A glutamate on a loop near the N terminus was the only acidic residue at the binding site on the target, a bacterial HAD hydrolase family protein. Nearby lay two strand isoleucines and the loops flanking them.

Target sequence: MTQPSLILELPNQTPRIFTDLVLDFTGTLSHDGTLLPGVAQRLTAIAPKLRIAVLTADTFGTAAAQLKDLPVEIHIVRTGSEKADLLRRIGPEKAIVIGNGHNDVPMMNLAGLRIAIIGSEGASGDLLRAAHIVVTDIGYALDLIIHPQRLTATLRD

The starting design was an 89-residue minibinder: LWTIPSMIEFQGTVARVQGRVLAKAQASGKNPRRIARVNREFDRHARRAERIVRRAARDPSRLEEARRAMGRLLEDFERFSRRLWRLGQ

Co-folded model of the target and the binder:
Amino acid sequence: MTQPSLILELPNQTPRIFTDLVLDFTGTLSHDGTLLPGVAQRLTAIAPKLRIAVLTADTFGTAAAQLKDLPVEIHIVRTGSEKADLLRRIGPEKAIVIGNGHNDVPMMNLAGLRIAIIGSEGASGDLLRAAHIVVTDIGYALDLIIHPQRLTATLRD
Amino acid sequence: LWTIPSMIEFQGTVARVQGRVLAKAQASGKNPRRIARVNREFDRHARRAERIVRRAARDPSRLEEARRAMGRLLEDFERFSRRLWRLGQ
């Protein structure tokens, strides 16, 4: 393997190693198709630690346009099944996934670390059951990765 | 892809986590000689990786060698962590 890795210490288990961060675009990184404030800065801070994949249907190219100058890989996927298939190719045990919708549940169930975003419309009950961590803001979720000791503290109890 | 600065940072992180994994295993009171041996074995692998990265820092043609060494270090660290966990149970 020739890519950066993140070491996460968790209580009562061996240290976990993650290589990939996989993010849904719609409803997770964006609101009404527009990248949320502070996301670009945080993804740039994460890129030295993890390979970043952004998943989108991107029918009109709006996600690609907003992401083109960021240190991320864009993957065109349309269904929850396709998202899960991508995660299987990446290596799901070493992947951190952040998502918000019901179509994220298939990949969430596979991931080594599972973060759900509850937005203003709520979230799928299946998504919340699959998640290890639930937050209400994408910035908080990305900050857990930037400062991984926060993950250790959050998952302790 | 790994860069020399990111390799150095990661090696520092590995060393810090190694210390905490070792301390936890030692605190069990179990298998002290085996725990020490496993730790010395990993130290040898970690120091080899450090030497390779230092050479690559001075000679850019060695960058891919250093990237492969980082891959081996990760595998060695995962094995080290599992072995110490089992020995401290």

The binder faced the site with its N-terminal loop and helices 1 and 3. Each variant was made from the best design so far, the incumbent, and compared with it. All structures, and all gains, losses and ties, were computed rather than measured.

## Variant 1: E78D/S81N

On helix 3, binder E78 rested against target I17 and formed a salt bridge with target K94, while binder S81 touched target T14. According to the prediction, E78D/S81N made the binder worse at holding the target, and the starting design was kept. No reliable bound arrangement emerged. The shorter aspartate may have reached the lysine poorly, or the larger asparagine may have crowded the target loop.

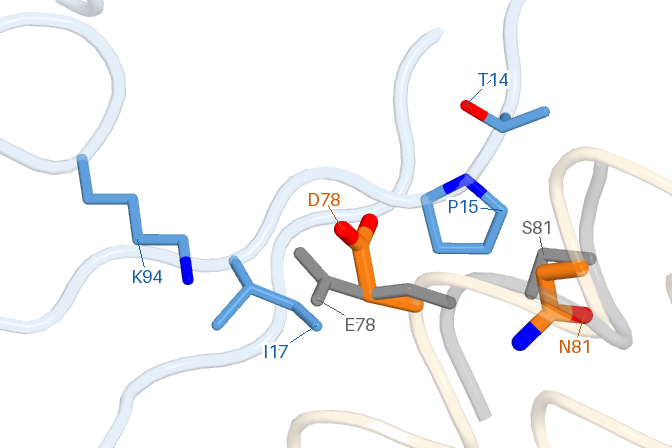
E78D/S81N, with old side chains in gray, new ones in orange, and target T14, P15, I17 and K94 in blue. The close-ups each come from a single predicted structure, whose polar contacts are dashed; only those that persist from model to model count as bonds in the text.

## Variant 2: S6Q

Binder S6, on helix 1, had no persistent contact with the target. Modeling suggested that, upon S6Q, the binder gained affinity, and this variant became the incumbent. The glutamine formed a hydrogen bond to the backbone of target P48, although binder F77 lost its contact with target I17. The longer side chain probably carried a polar group across a gap that serine could not span.

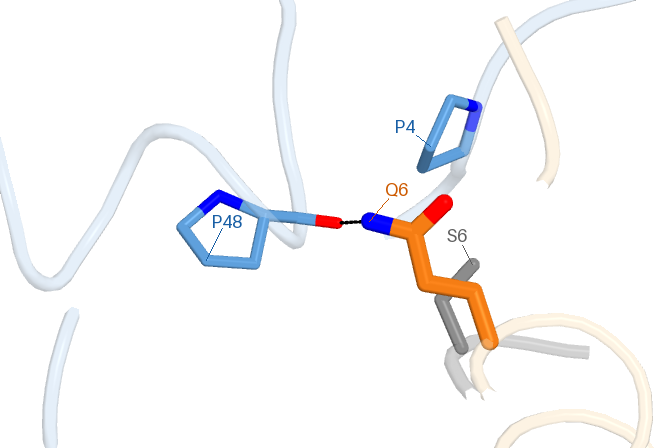
S6Q beside target P4 and P48.

## Variant 3: L1S

The swap L1S replaced the first residue of the binder's loop, a leucine lying against target T2. With this swap made, the binder was expected to bind about equally well, and the incumbent stood. The serine only grazed target T2 and P4, suggesting that the leucine's packing had been worth little, as is common at a mobile chain end.

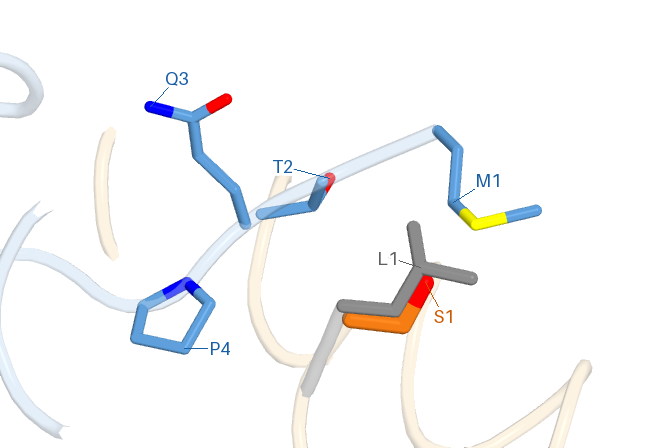
L1S with target M1, T2, Q3 and P4.

## Variant 4: R20Y

Binder R20, on helix 1, formed a salt bridge with the site's glutamate, target E9. The predicted affinity conferred by R20Y trailed that of the incumbent by a wide margin, and the swap was dropped. The variant could not be placed on the target with confidence. Tyrosine can donate a hydrogen bond but has no positive charge, so loss of the ion pair was a likely cause.

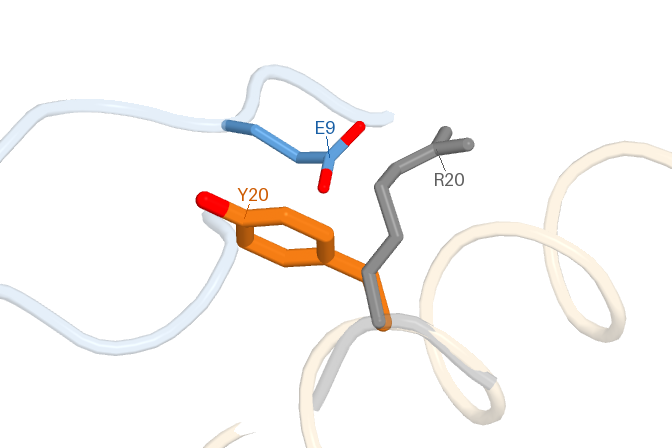
R20Y near target E9, with the variant laid onto the earlier design's pose.

## Variant 5: F10M

Binder F10, on helix 1, lay against target S5 and I7. Taken on its own, F10M appeared to favor binding in the model, and it was carried forward with S6Q. The methionine kept only the contact with target I7. Elsewhere, binder F77 regained target I17, while binder L74 parted from target S5 and binder S81 from target T14. A flexible nonpolar chain may have fitted the strand better than a rigid ring, though the contacts alone did not explain the gain.

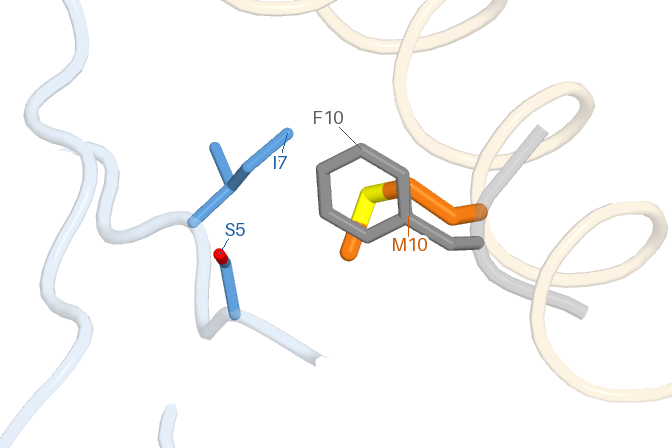
F10M alongside target S5 and I7.

## Variant 6: V17N

Binder V17, on helix 1, sat among target I7, E9 and P15. According to the prediction, V17N made the binder far worse at holding the target, so valine stayed. No dependable pose was found. Asparagine is close to valine in size, but burying its amide against isoleucine and proline would probably cost hydrogen bonds to water without replacing them.

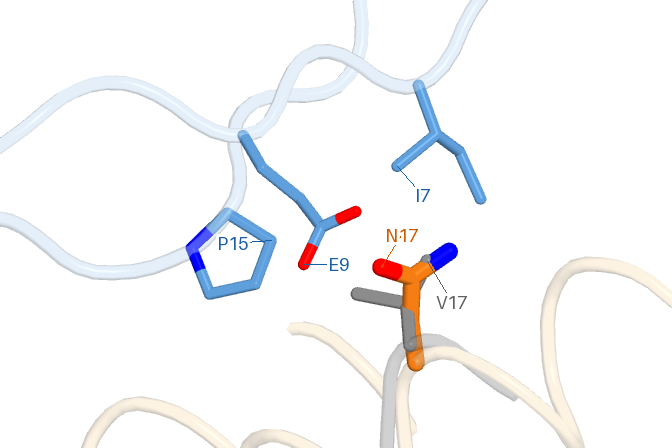
V17N overlaid on the earlier design's pose, with target I7, E9 and P15.

## Variant 7: R20V

The swap R20V put a short, branched side chain in place of the helix 1 arginine that paired with target E9. Modeling suggested that the binder lost much of its affinity, and the incumbent was retained. The bound geometry was uncertain. Valine offered neither charge nor reach, and a large loss with a residue so unlike tyrosine again pointed to the missing salt bridge.

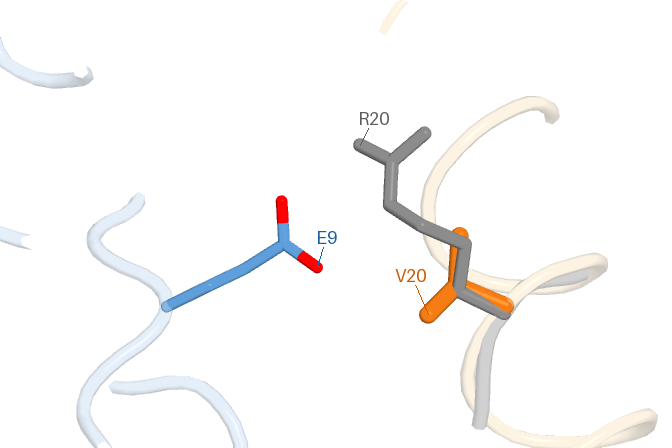
R20V and target E9, with the variant superimposed on the earlier design's pose.

## Variant 8: L1S/R67I

In the incumbent, binder L1 in the loop only brushed target T2, Q3 and P4, and binder R67 on helix 3 scarcely reached target M1. With L1S/R67I made, the binder was predicted to bind better, and both swaps joined S6Q and F10M. The serine made the same faint contacts as the leucine, whereas the isoleucine settled against target T2. That new packing, together with the earlier neutral result for L1S, made R67I the likelier source of the gain, although it was not tested alone.

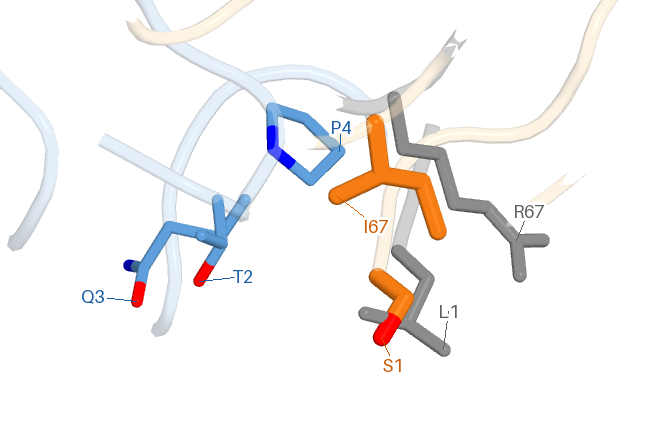
L1S/R67I with target T2, Q3 and P4.

## Variant 9: I67M/F77L

On helix 3, binder I67 contacted target T2, and binder F77 covered target I7 and P15. The computed affinity conferred by I67M/F77L fell far short of the incumbent's, and neither swap was kept. The methionine shifted to target M1, and the leucine held target I7 but not P15. Binder L74, S81 and R82 picked up target I7, P15 and T14, respectively, while binder T13 lost target I7 and binder L74 lost target M1. Removing the ring may have let the helices settle less favorably, but the two swaps could not be separated.

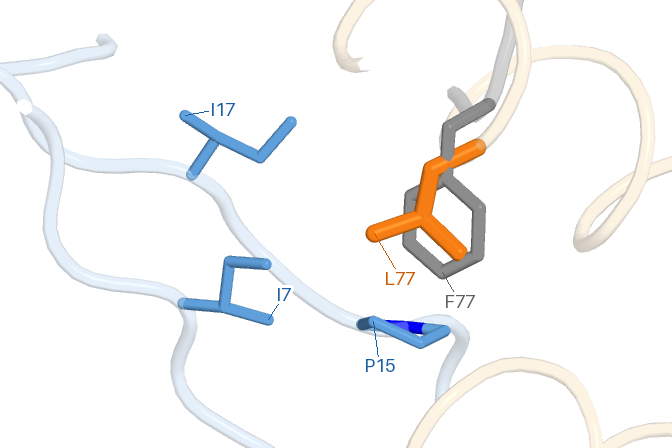
F77L with target I7, P15 and I17.

## Variant 10: Q6H

Binder Q6, on helix 1, leaned on target P4 and hydrogen-bonded to the backbone of target P48. Taken on its own, Q6H appeared to disfavor binding in the model, and glutamine remained. The histidine touched target P48 but lost both the hydrogen bond and the contact with target P4. Its stiff ring presumably could not aim a donor as the flexible amide had.

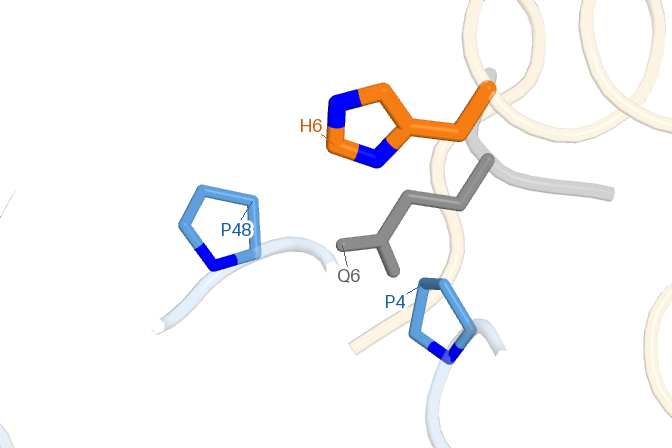
Q6H next to target P4 and P48.

## Variant 11: Q6S/G88A

This pair restored serine in place of binder Q6, which bridged target P4 and P48, and changed binder G88, a helix 3 residue with no lasting target contact. According to the prediction, Q6S/G88A weakened the binder's hold, and the pair was discarded. Neither new residue engaged the target steadily. Undoing the earlier gain from S6Q was the simplest explanation, though an effect of the alanine could not be excluded.

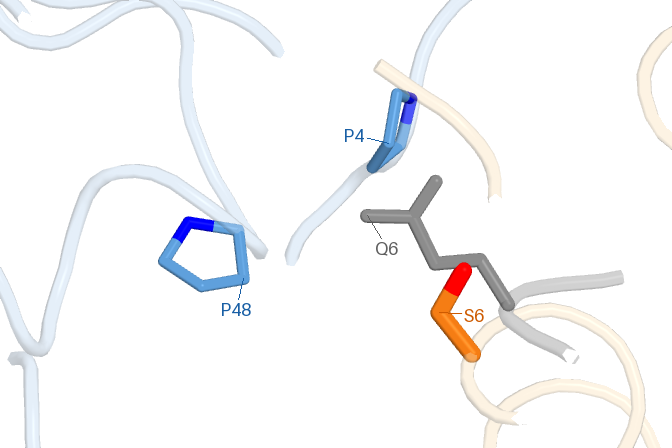
Q6S with target P4 and P48.

## Variant 12: S1N/Q6N

Binder S1 in the loop skimmed target T2, Q3 and P4, while binder Q6 on helix 1 met target P4 and the backbone of target P48. Modeling suggested that, upon S1N/Q6N, the binder lost affinity, leaving the incumbent in place. Both asparagines merely grazed target P4. Binder W2 also lost its hydrogen bond to the backbone of target Q3, and binder T13 its contact with target I7. Asparagine, one methylene shorter than glutamine, probably fell short of target P48, although the terminal swap may have contributed.

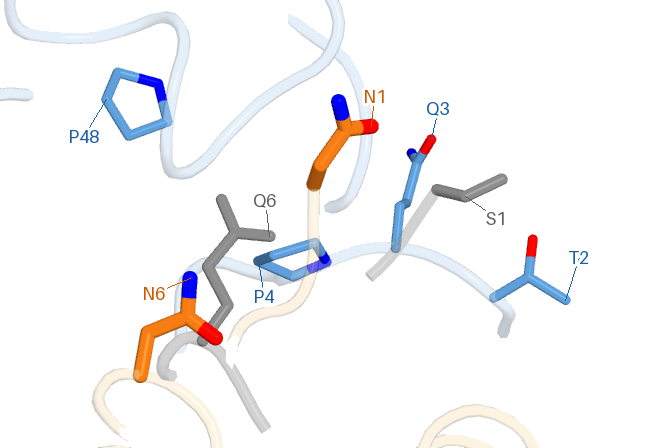
S1N/Q6N with target T2, Q3, P4 and P48.

## Variant 13: S81Q

Binder S81, on helix 3, lay against target T14 in the incumbent. With S81Q made, the binder was expected to bind far worse, and serine was kept. The model gave no trustworthy placement from which to read new contacts. The helix may have passed too close to the target loop here to admit a long side chain.

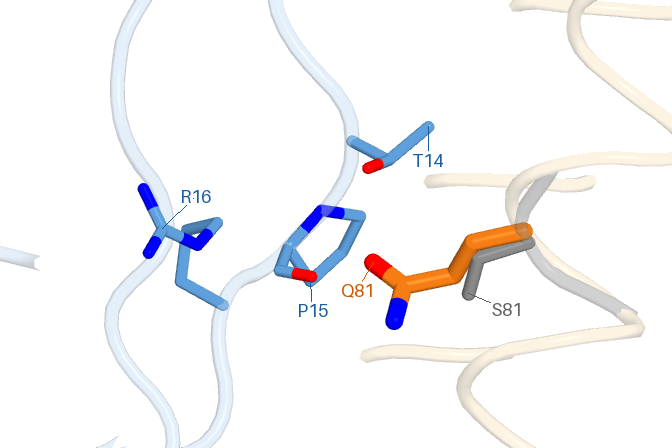
S81Q laid onto the earlier design's pose, with target T14, P15 and R16.

## Variant 14: F77I/W85F

On helix 3, binder F77 contacted target I7 and P15, and binder W85 stretched across target N12, Q13 and T14. The predicted affinity conferred by F77I/W85F lagged far behind that of the incumbent, which stood. The isoleucine made only marginal contact with target I17, and the new phenylalanine retained only target T14. As in variant 9, binder L74, S81 and R82 gained target I7, P15 and T14, and binder T13 lost target I7. Both smaller side chains covered less of the target, so either could have caused the loss.

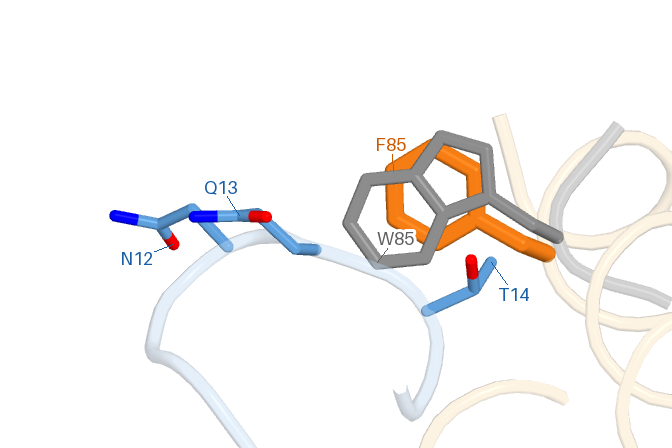
W85F beside target N12, Q13 and T14.

## Variant 15: E78Q

Binder E78, on helix 3, combined packing against target I17 with a salt bridge to target K94. Taken on its own, E78Q appeared to disfavor binding in the prediction and was not adopted. The glutamine preserved the packing but lost the salt bridge. Because the two side chains have nearly the same shape, the result implied that the negative charge itself was useful.

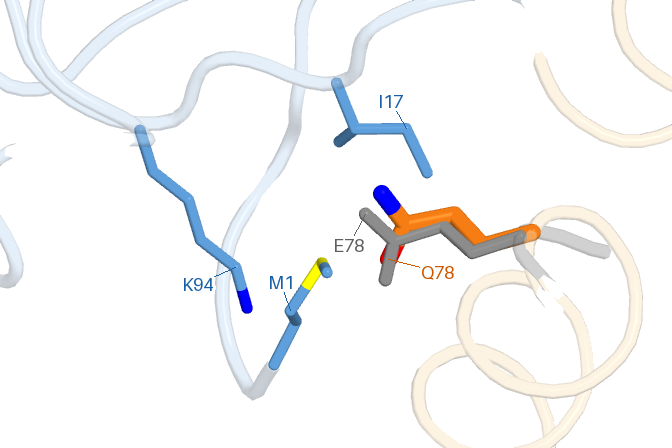
E78Q with target M1, I17 and K94.

## Variant 16: R20Y

The swap R20Y was repeated in an incumbent that had since acquired F10M and L1S/R67I, and whose helix 1 arginine still paired with target E9. According to the prediction, it left the binder much worse at holding the target, and arginine stayed. The tyrosine hardly touched the glutamate. Binder R82 gained a contact with target T14, which apparently did not make up for the ion pair.

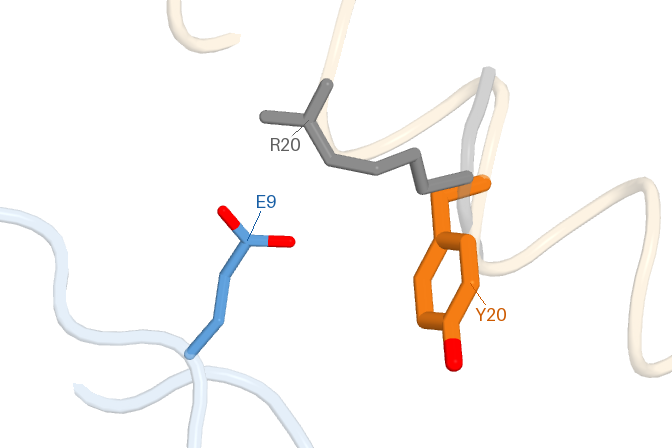
R20Y beside target E9.

## Variant 17: R20Y/I67M

Binder R20 on helix 1 paired with target E9, and binder I67 on helix 3 rested on target T2. Modeling suggested that, upon R20Y/I67M, affinity dropped sharply, so neither swap was retained. The tyrosine only brushed target E9, and the methionine target M1. Binder Q6 lost its hydrogen bond to target P48, while binder R82 met target T14. Since R20Y alone had produced a large loss, the cost of I67M, if any, remained unclear.

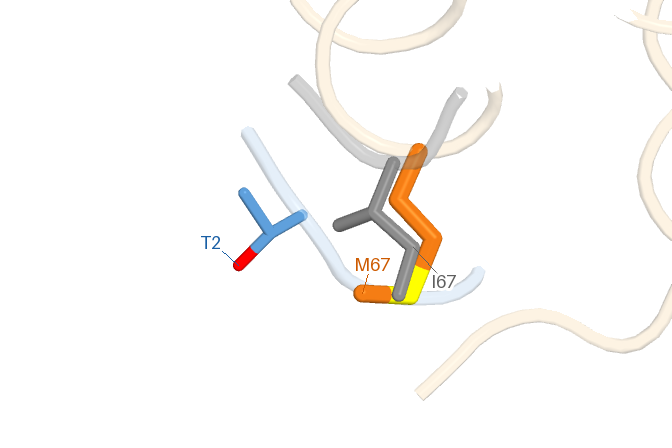
I67M near target T2.

## Variant 18: R20L

The swap R20L placed a nonpolar residue on helix 1 where arginine formed the salt bridge with target E9. With this swap made, the binder was predicted to bind far worse, and the incumbent was unchanged. The leucine scarcely reached the glutamate, although binder K24 gained a hydrogen bond to the backbone of target P11 and binder R82 contacted target T14. Leucine suits helices well, so the lost charge pairing was a likelier cause than a weakened helix.

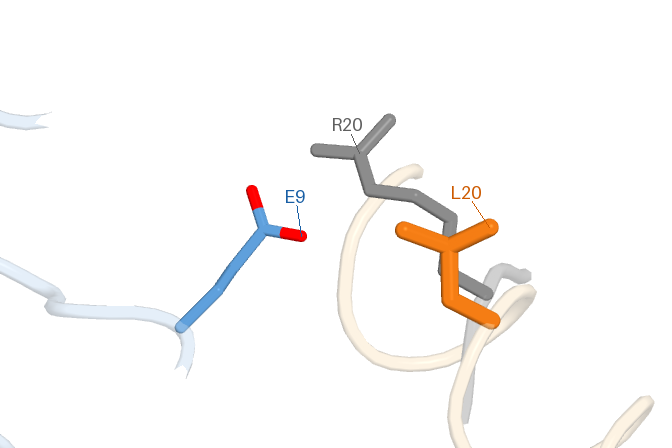
R20L with target E9.

## The resulting design

The best design overall was variant 8, which carried L1S/S6Q/F10M/R67I. It was predicted to bind far better than the starting design, and its interface was modeled with confidence.

Final sequence: SWTIPQMIEMQGTVARVQGRVLAKAQASGKNPRRIARVNREFDRHARRAERIVRRAARDPSRLEEAIRAMGRLLEDFERFSRRLWRLGQ

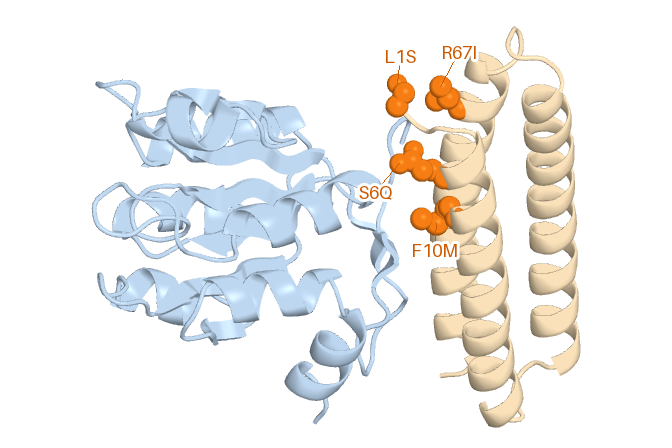
The whole final complex, with the target in pale blue, the binder in pale orange and the side chains that differ from the start as orange spheres.

## What the predictions favored

The predictions favored a nonpolar center over target I7, P15 and I17, bordered by matched charges. The clearest preference was for binder R20 opposite target E9, where tyrosine, valine and leucine each brought a large predicted loss. Binder E78 opposite target K94 also appeared to need its charge, though removing it cost less.

In the center, the models preferred nonpolar valine to asparagine at binder position 17, and flexible methionine to phenylalanine at position 10. They also favored keeping the large aromatic residues F77 and W85 on the binder, although that evidence came only from paired swaps.

At the rim, binder position 6 did best with glutamine, whose amide reached the backbone of target P48, and position 67 probably benefited from isoleucine against target T2. Binder W2 lay along the target's N terminus but was never varied, while position 1 accepted leucine or serine. Overall, the predictions argued against removing either salt bridge, placing a polar group at binder position 17, shortening the side chain at 6, shrinking the aromatic residues of helix 3, or enlarging the serine at 81.